The site on this 4'-phosphopantetheinyl transferase from Desulfobacterales posed a mixed chemical problem: a binder had to cover nonpolar side chains, including the target's Met99, Tyr102, Trp125 and Ile139, while accommodating acids and lysines nearby. All structures and binding effects here were model predictions, and experiments might show otherwise.

Target sequence, possibly a single domain: MKANLLHPVILTVPCQFSEFSMPQRVKGISKLSRETVFVSAHLSNLKIQTLQQASTGMPLPDNGVFWSVSHKPKYVCGVVSTAKIGIDIEEIRPQQQSMYPYVASDQEWEIIEGMRSKRAFFRCWTAKEAVLKAEGTGIVDLLKCYVIKDLGDNGMILDYHERHWLVEYYYFGNHISAIVKDEVEVCWHLI

The first working design was a helical minibinder of 64 residues: NSPEEYIQEMLKEFREVAKEYKDYDELPKELRKIYEKFKDRTDSGDLKYLLRFLFENFIEDNII

This is the structural model for those sequences.
Amino acid sequence: MKANLLHPVILTVPCQFSEFSMPQRVKGISKLSRETVFVSAHLSNLKIQTLQQASTGMPLPDNGVFWSVSHKPKYVCGVVSTAKIGIDIEEIRPQQQSMYPYVASDQEWEIIEGMRSKRAFFRCWTAKEAVLKAEGTGIVDLLKCYVIKDLGDNGMILDYHERHWLVEYYYFGNHISAIVKDEVEVCWHLI
Amino acid sequence: NSPEEYIQEMLKEFREVAKEYKDYDELPKELRKIYEKFKDRTDSGDLKYLLRFLFENFIEDNII
Repeated sequence: MKANLLHPVILTVPCQFSEFSMPQRVKGISKLSRETVFVSAHLSNLKIQTLQQASTGMPLPDNGVFWSVSHKPKYVCGVVSTAKIGIDIEEIRPQQQSMYPYVASDQEWEIIEGMRSKRAFFRCWTAKEAVLKAEGTGIVDLLKCYVIKDLGDNGMILDYHERHWLVEYYYFGNHISAIVKDEVEVCWHLI
Repeated sequence: NSPEEYIQEMLKEFREVAKEYKDYDELPKELRKIYEKFKDRTDSGDLKYLLRFLFENFIEDNII
């Protein structure tokens, strides 16, 4: 069975986690993160047994199965793929205008709809995070990953390392998630 | 120092600590100590906010 469809899985974090100590919360989030990846693997008909990370934190593929996770206080998400993959989730909340230049150039903000709104900020941020996660290079390269075209609700096209990346969005519960994709369709699972 | 240099210093310390740690239960505590150190060295509210945002995203990338 080939993975011709992406199955990102989003789980709600139980409200009791807000009462946990830091170590207990970390263990709980780790358990939920692993669960999202294994559920995504099942839905994709892919086998993944180990979820190992490089010393930098980059997810290491298992037998050609790539994976990516992201979490916030209320949600955890994960996805597997036979290709490099990145997923990010963020709560949409007000941002100071002084933060915008650290995420994208002035020229990029002119391409992105929303006139530097909080929605525009998180659309750009989550898209770039998803791309950087797929490449395994991380946040230091934010301005080396740049927006080529804003597709609105359909997503965004970015250039990073001389490759064009297509990102799709999913909006839920005052949050946005972004996933890198190729020509494959995405089936989001909010559980 | 410029905001960019400040951010890169913090991120460098994060990566160096993450390389040395094999016990991921304790890693978030060490990263928080680094973040607090950098946060406490600046009076800029904008920079404090950015540092927190980057710290939280680093945790997400390195905790599983």

The E4V/K19L variant was predicted to associate with the target about as readily as the working design, and was not kept. Binder Val4 grazed target Leu143 instead of Tyr102, while binder Leu19 reached target Thr56 as well as Ser55.

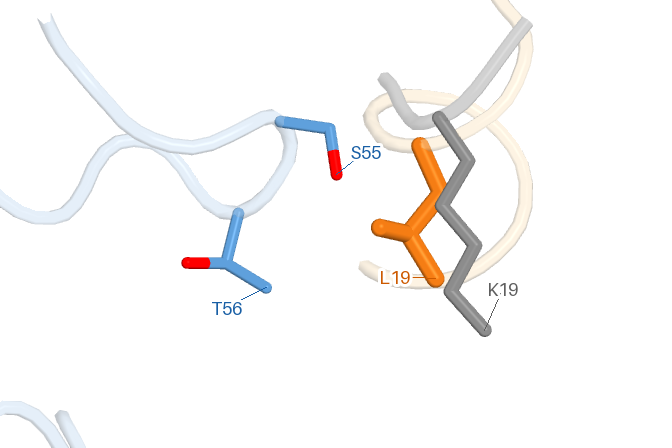
K19L beside target Ser55 and Thr56, with the old side chain gray, the new one orange and target residues blue. In every panel, a dashed line is a polar contact in that particular model; only those that persist from model to model count as bonds in the text.

L11F with I63L rendered the binder neither more nor less potent in the model, so neither was adopted. The larger binder Phe11 extended its packing from target Ile139 to Val140, while binder Leu63 lost a faint contact with target Val26.

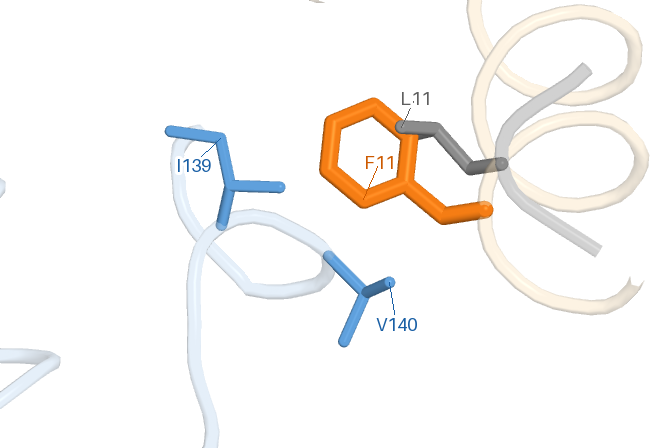
L11F with target Ile139 and Val140.

In the modelled complex, the K29I/D46T variant bound about as favorably as the working design, which stayed. Binder Asp46 had hydrogen-bonded to target Ser98, and binder Lys29 had no steady partner. Neither replacement could be placed reliably, leaving the comparison uncertain.

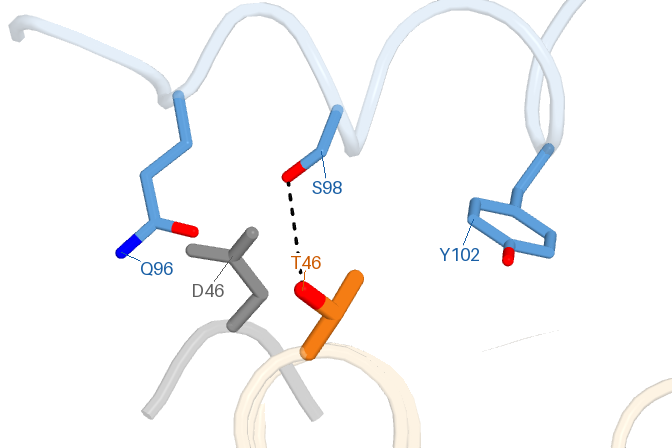
D46T near target Gln96, Ser98 and Tyr102.

L50V with N62H improved predicted binding, and the pair entered the working design. The smaller Val50, in the binder's third helix, still packed against target Met99 and Tyr102. Binder His62 rested on target Thr56, which Asn62 had only brushed. That firmer contact may have helped, though neither substitution was tested alone.

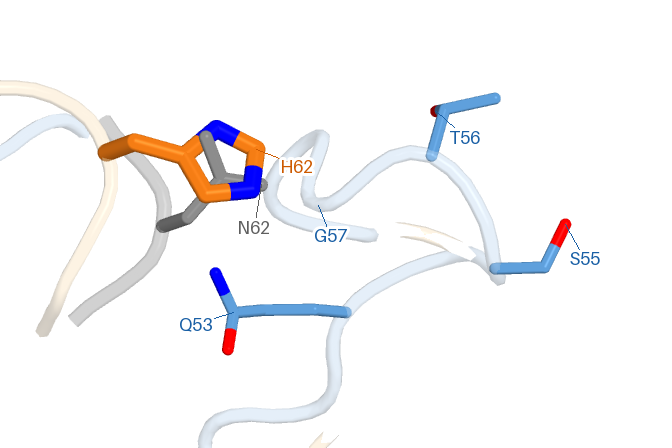
N62H near target Gln53, Ser55, Thr56 and Gly57.

R15E with D46W was computed to be unfavorable and was discarded. Binder Arg15 had skimmed target Thr56, Thr137 and Val140, and binder Asp46 had lain against target Ser98. A bulky indole might have fitted poorly there, but the variant's geometry was too uncertain to tell.

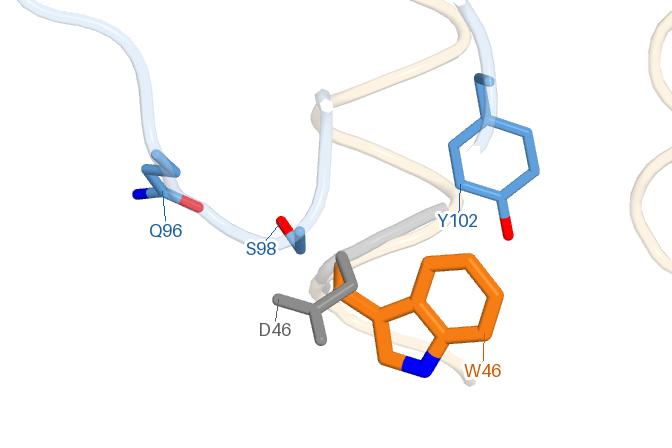
D46W near target Gln96, Ser98 and Tyr102.

The K19R/D61E variant was expected to associate about as readily as the working design and was set aside. Binder Glu61 kept the salt bridge to target Lys133 but, like Asp61, sat near the like charges of target Asp88 and Glu129. Binder residue 19 merely traded target Thr56 for Ser55.

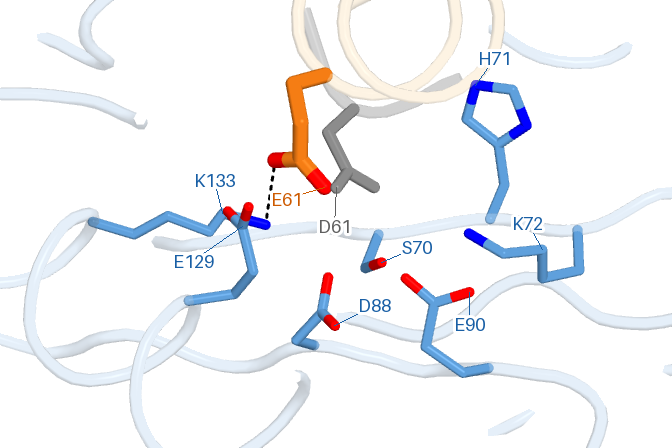
D61E among target Lys72, Asp88, Glu90, Glu129 and Lys133.

F53Y with I59F rendered the binder far less potent in the model, and both were dropped. Binder Phe53 had nestled among target Gln95, Met99, Phe121, Phe122 and Trp125, whereas binder Ile59 had no lasting contact. Burying a hydroxyl in that largely nonpolar pocket could have been costly, but no dependable structure emerged, and I59F may have contributed.

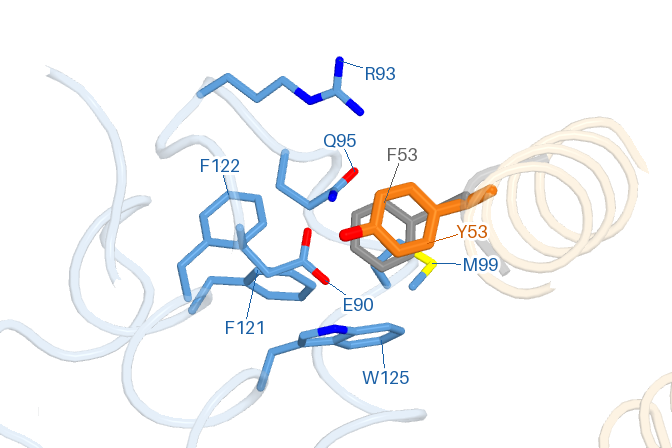
F53Y near target Met99, Phe121, Phe122 and Trp125.

The R15Y/Y49V variant bound about as favorably as the working design in the prediction and was not retained. Binder Tyr15 hydrogen-bonded to the backbone of target Ile139 and packed on Val140. Binder Val49 kept target Met99 but gave up the tyrosine's hydrogen bond to Gln95 and contact with Gln96. Gain and loss may have cancelled.

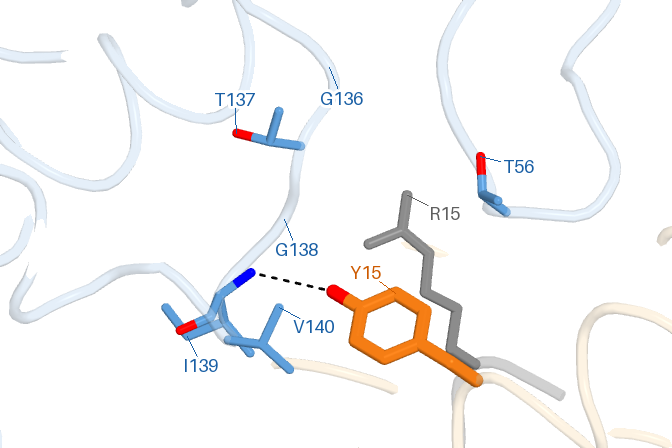
R15Y beside target Ile139 and Val140.

I59L with D61S had essentially no effect on computed binding, leaving the working design unchanged. Binder residue 59 still lacked a stable partner. Binder Ser61 shed both the salt bridge to target Lys133 and the repulsion from Asp88 and Glu129, suggesting that the acid had offered little net benefit.

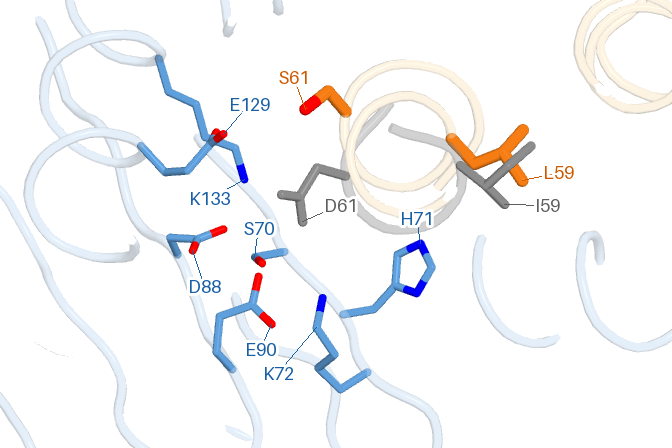
D61S and I59L, with target Asp88, Glu129 and Lys133 among the residues drawn.

N57K with I64V was predicted to be strongly favorable, and this became the working design. Binder Lys57 preserved the asparagine's packing on target Trp125 and added salt bridges to Asp88 and Glu90, despite the nearby Lys72. The binder's terminal Val64 kept a backbone hydrogen bond to target Ser30 and added Val69 to its contacts with Gln53 and Trp67. Charge pairing and fuller packing both plausibly contributed.

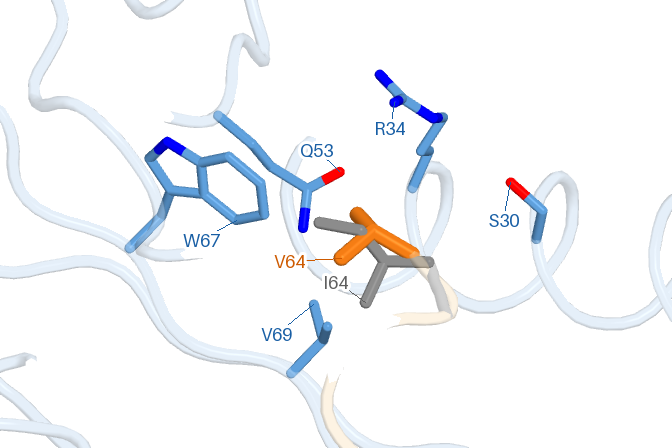
I64V with target Ser30, Gln53, Trp67 and Val69.

The E4K/D61R variant was predicted to associate more readily than the working design and replaced it. Binder Arg61 turned repulsion from target Glu129 into a salt bridge and hydrogen-bonded to the backbone of Thr137, although binder Lys57 lost its bridge to target Asp88. Lys4, in the binder's first helix, added packing on target Pro101 and Tyr102. Since glutamate and serine at binder position 61 had brought no apparent gain, a cation seemed to suit it, though E4K may have shared the credit.

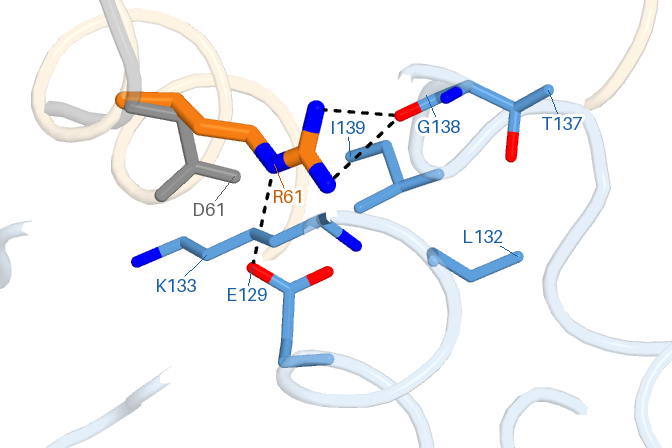
D61R near target Glu129, Lys133 and Thr137.

Y49Q with V64S rendered the binder less potent in the model and was rejected. Binder Gln49 held only target Gln96, losing Gln95 and Met99. Binder Ser64 gained a hydrogen bond to target Gln53 but no longer packed on Trp67 or Val69. The new polar bond apparently could not repay the lost nonpolar contact.

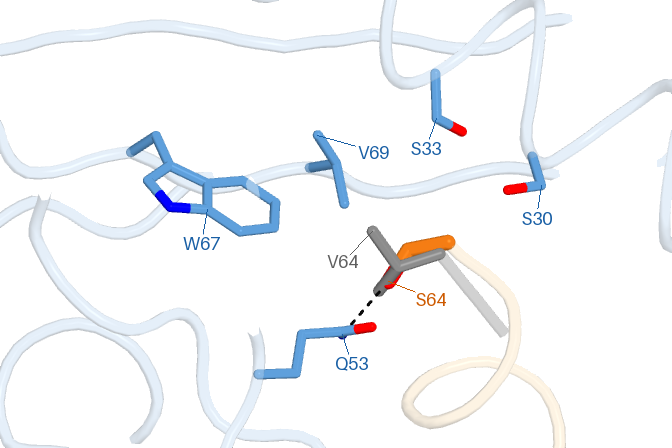
V64S with target Ser30, Gln53, Trp67 and Val69.

In the modelled complex, the I7V/Y49E variant bound far less favorably than the working design, which stood. Binder Val7 lost the isoleucine's hold on target Tyr102, and binder Glu49 scarcely reached target Gln95, abandoning Gln96 and Met99. Both polar replacements for binder Tyr49 had forfeited target Met99, whereas the tolerated valine kept it, hinting that this packing mattered.

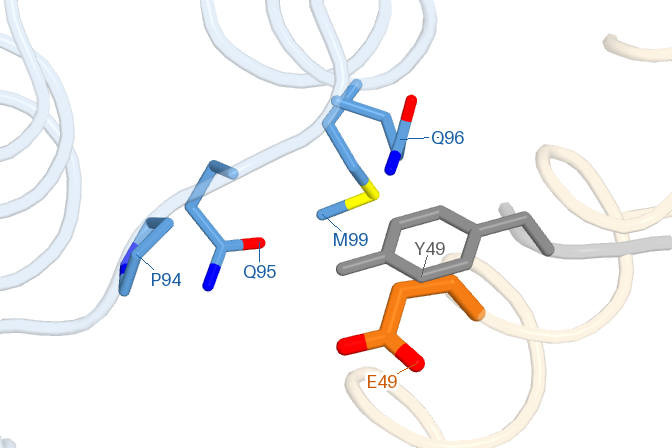
Y49E near target Pro94, Gln95, Gln96 and Met99.

R15E, L54F and F58V together improved predicted binding, and all were carried forward. Binder Phe54 kept the leucine's contacts with target Met99, Trp125 and Ile139 and also reached Tyr102 and Leu142. Binder Val58 largely withdrew from target Ile139, while binder Glu15 packed on target Val140 as arginine had. Broader coverage by the new ring was a plausible, though unisolated, cause.

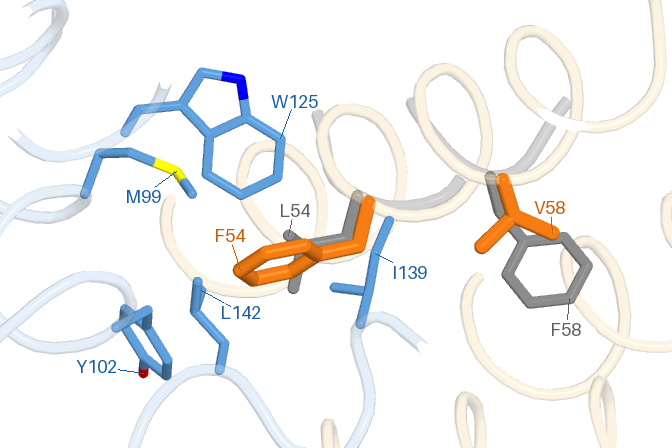
L54F and F58V with target Met99, Tyr102, Trp125, Ile139 and Leu142.

E15K with K19R was computed to be unfavorable and was not adopted. Binder Lys15 lost the contact with target Val140, while binder Arg19 grazed target Ser55 and Thr56 just as lysine had. The lost packing may have mattered more than charge, since arginine at binder position 15 had also reached that valine.

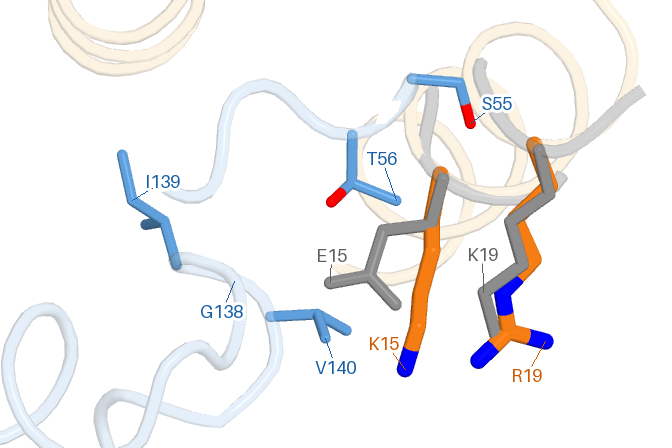
E15K and K19R near target Ser55, Thr56, Ile139 and Val140.

The I7V/P28Y variant was predicted to associate more readily than the working design and succeeded it. This time binder Val7 stayed against target Tyr102, so I7V was not necessarily harmful. In the binder's second helix, Tyr28 reached target Met22 where proline had made no steady contact, and Tyr24 settled on target Val26. This new patch may have outweighed the lost contacts from binder Ala18 and His62 to target Ser55 and Thr56.

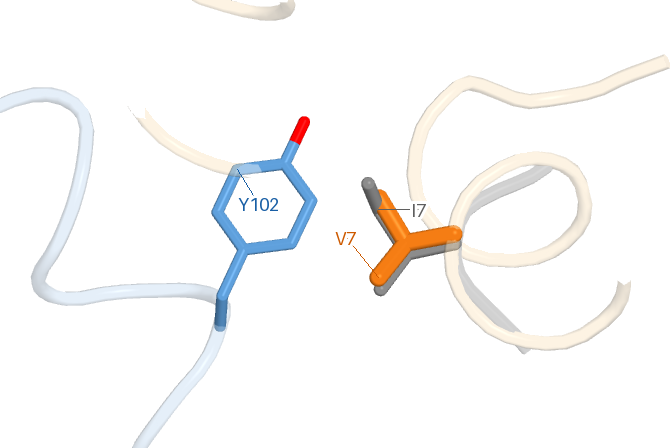
I7V beside target Tyr102.

That design was the best overall, with a confidently modelled interface and far better predicted binding than the start: NSPKEYVQEMLKEFEEVAKEYKDYDELYKELRKIYEKFKDRTDSGDLKYVLRFFFEKVIERHIV

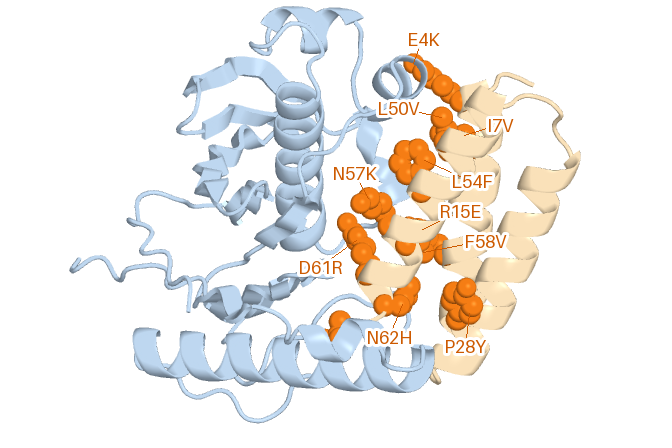
The final complex, with the target pale blue, the binder pale orange and side chains that differ from the start as orange spheres.

The predictions favored a nonpolar core on the binder's third helix: Phe53 and Phe54 against target Met99 and Trp125, flanked by Val50 and Tyr49. Beside it they favored cations at binder positions 57 and 61, facing target Glu90 and Glu129, with binder Glu60 paired to target Lys72. At the edges, they favored binder Val64 on target Trp67 and Val69, binder Tyr28 on target Met22, and first-helix packing from binder positions 4, 7, 11 and 15 on target Tyr102, Ile139 and Val140.

Because substitutions came in groups, these preferences remained inferences. The same caution applied to what the predictions disfavored in the binder: polar replacements at 49 or 64 that surrendered packing, lysine at 15 and, less certainly, tyrosine at 53 or tryptophan at 46.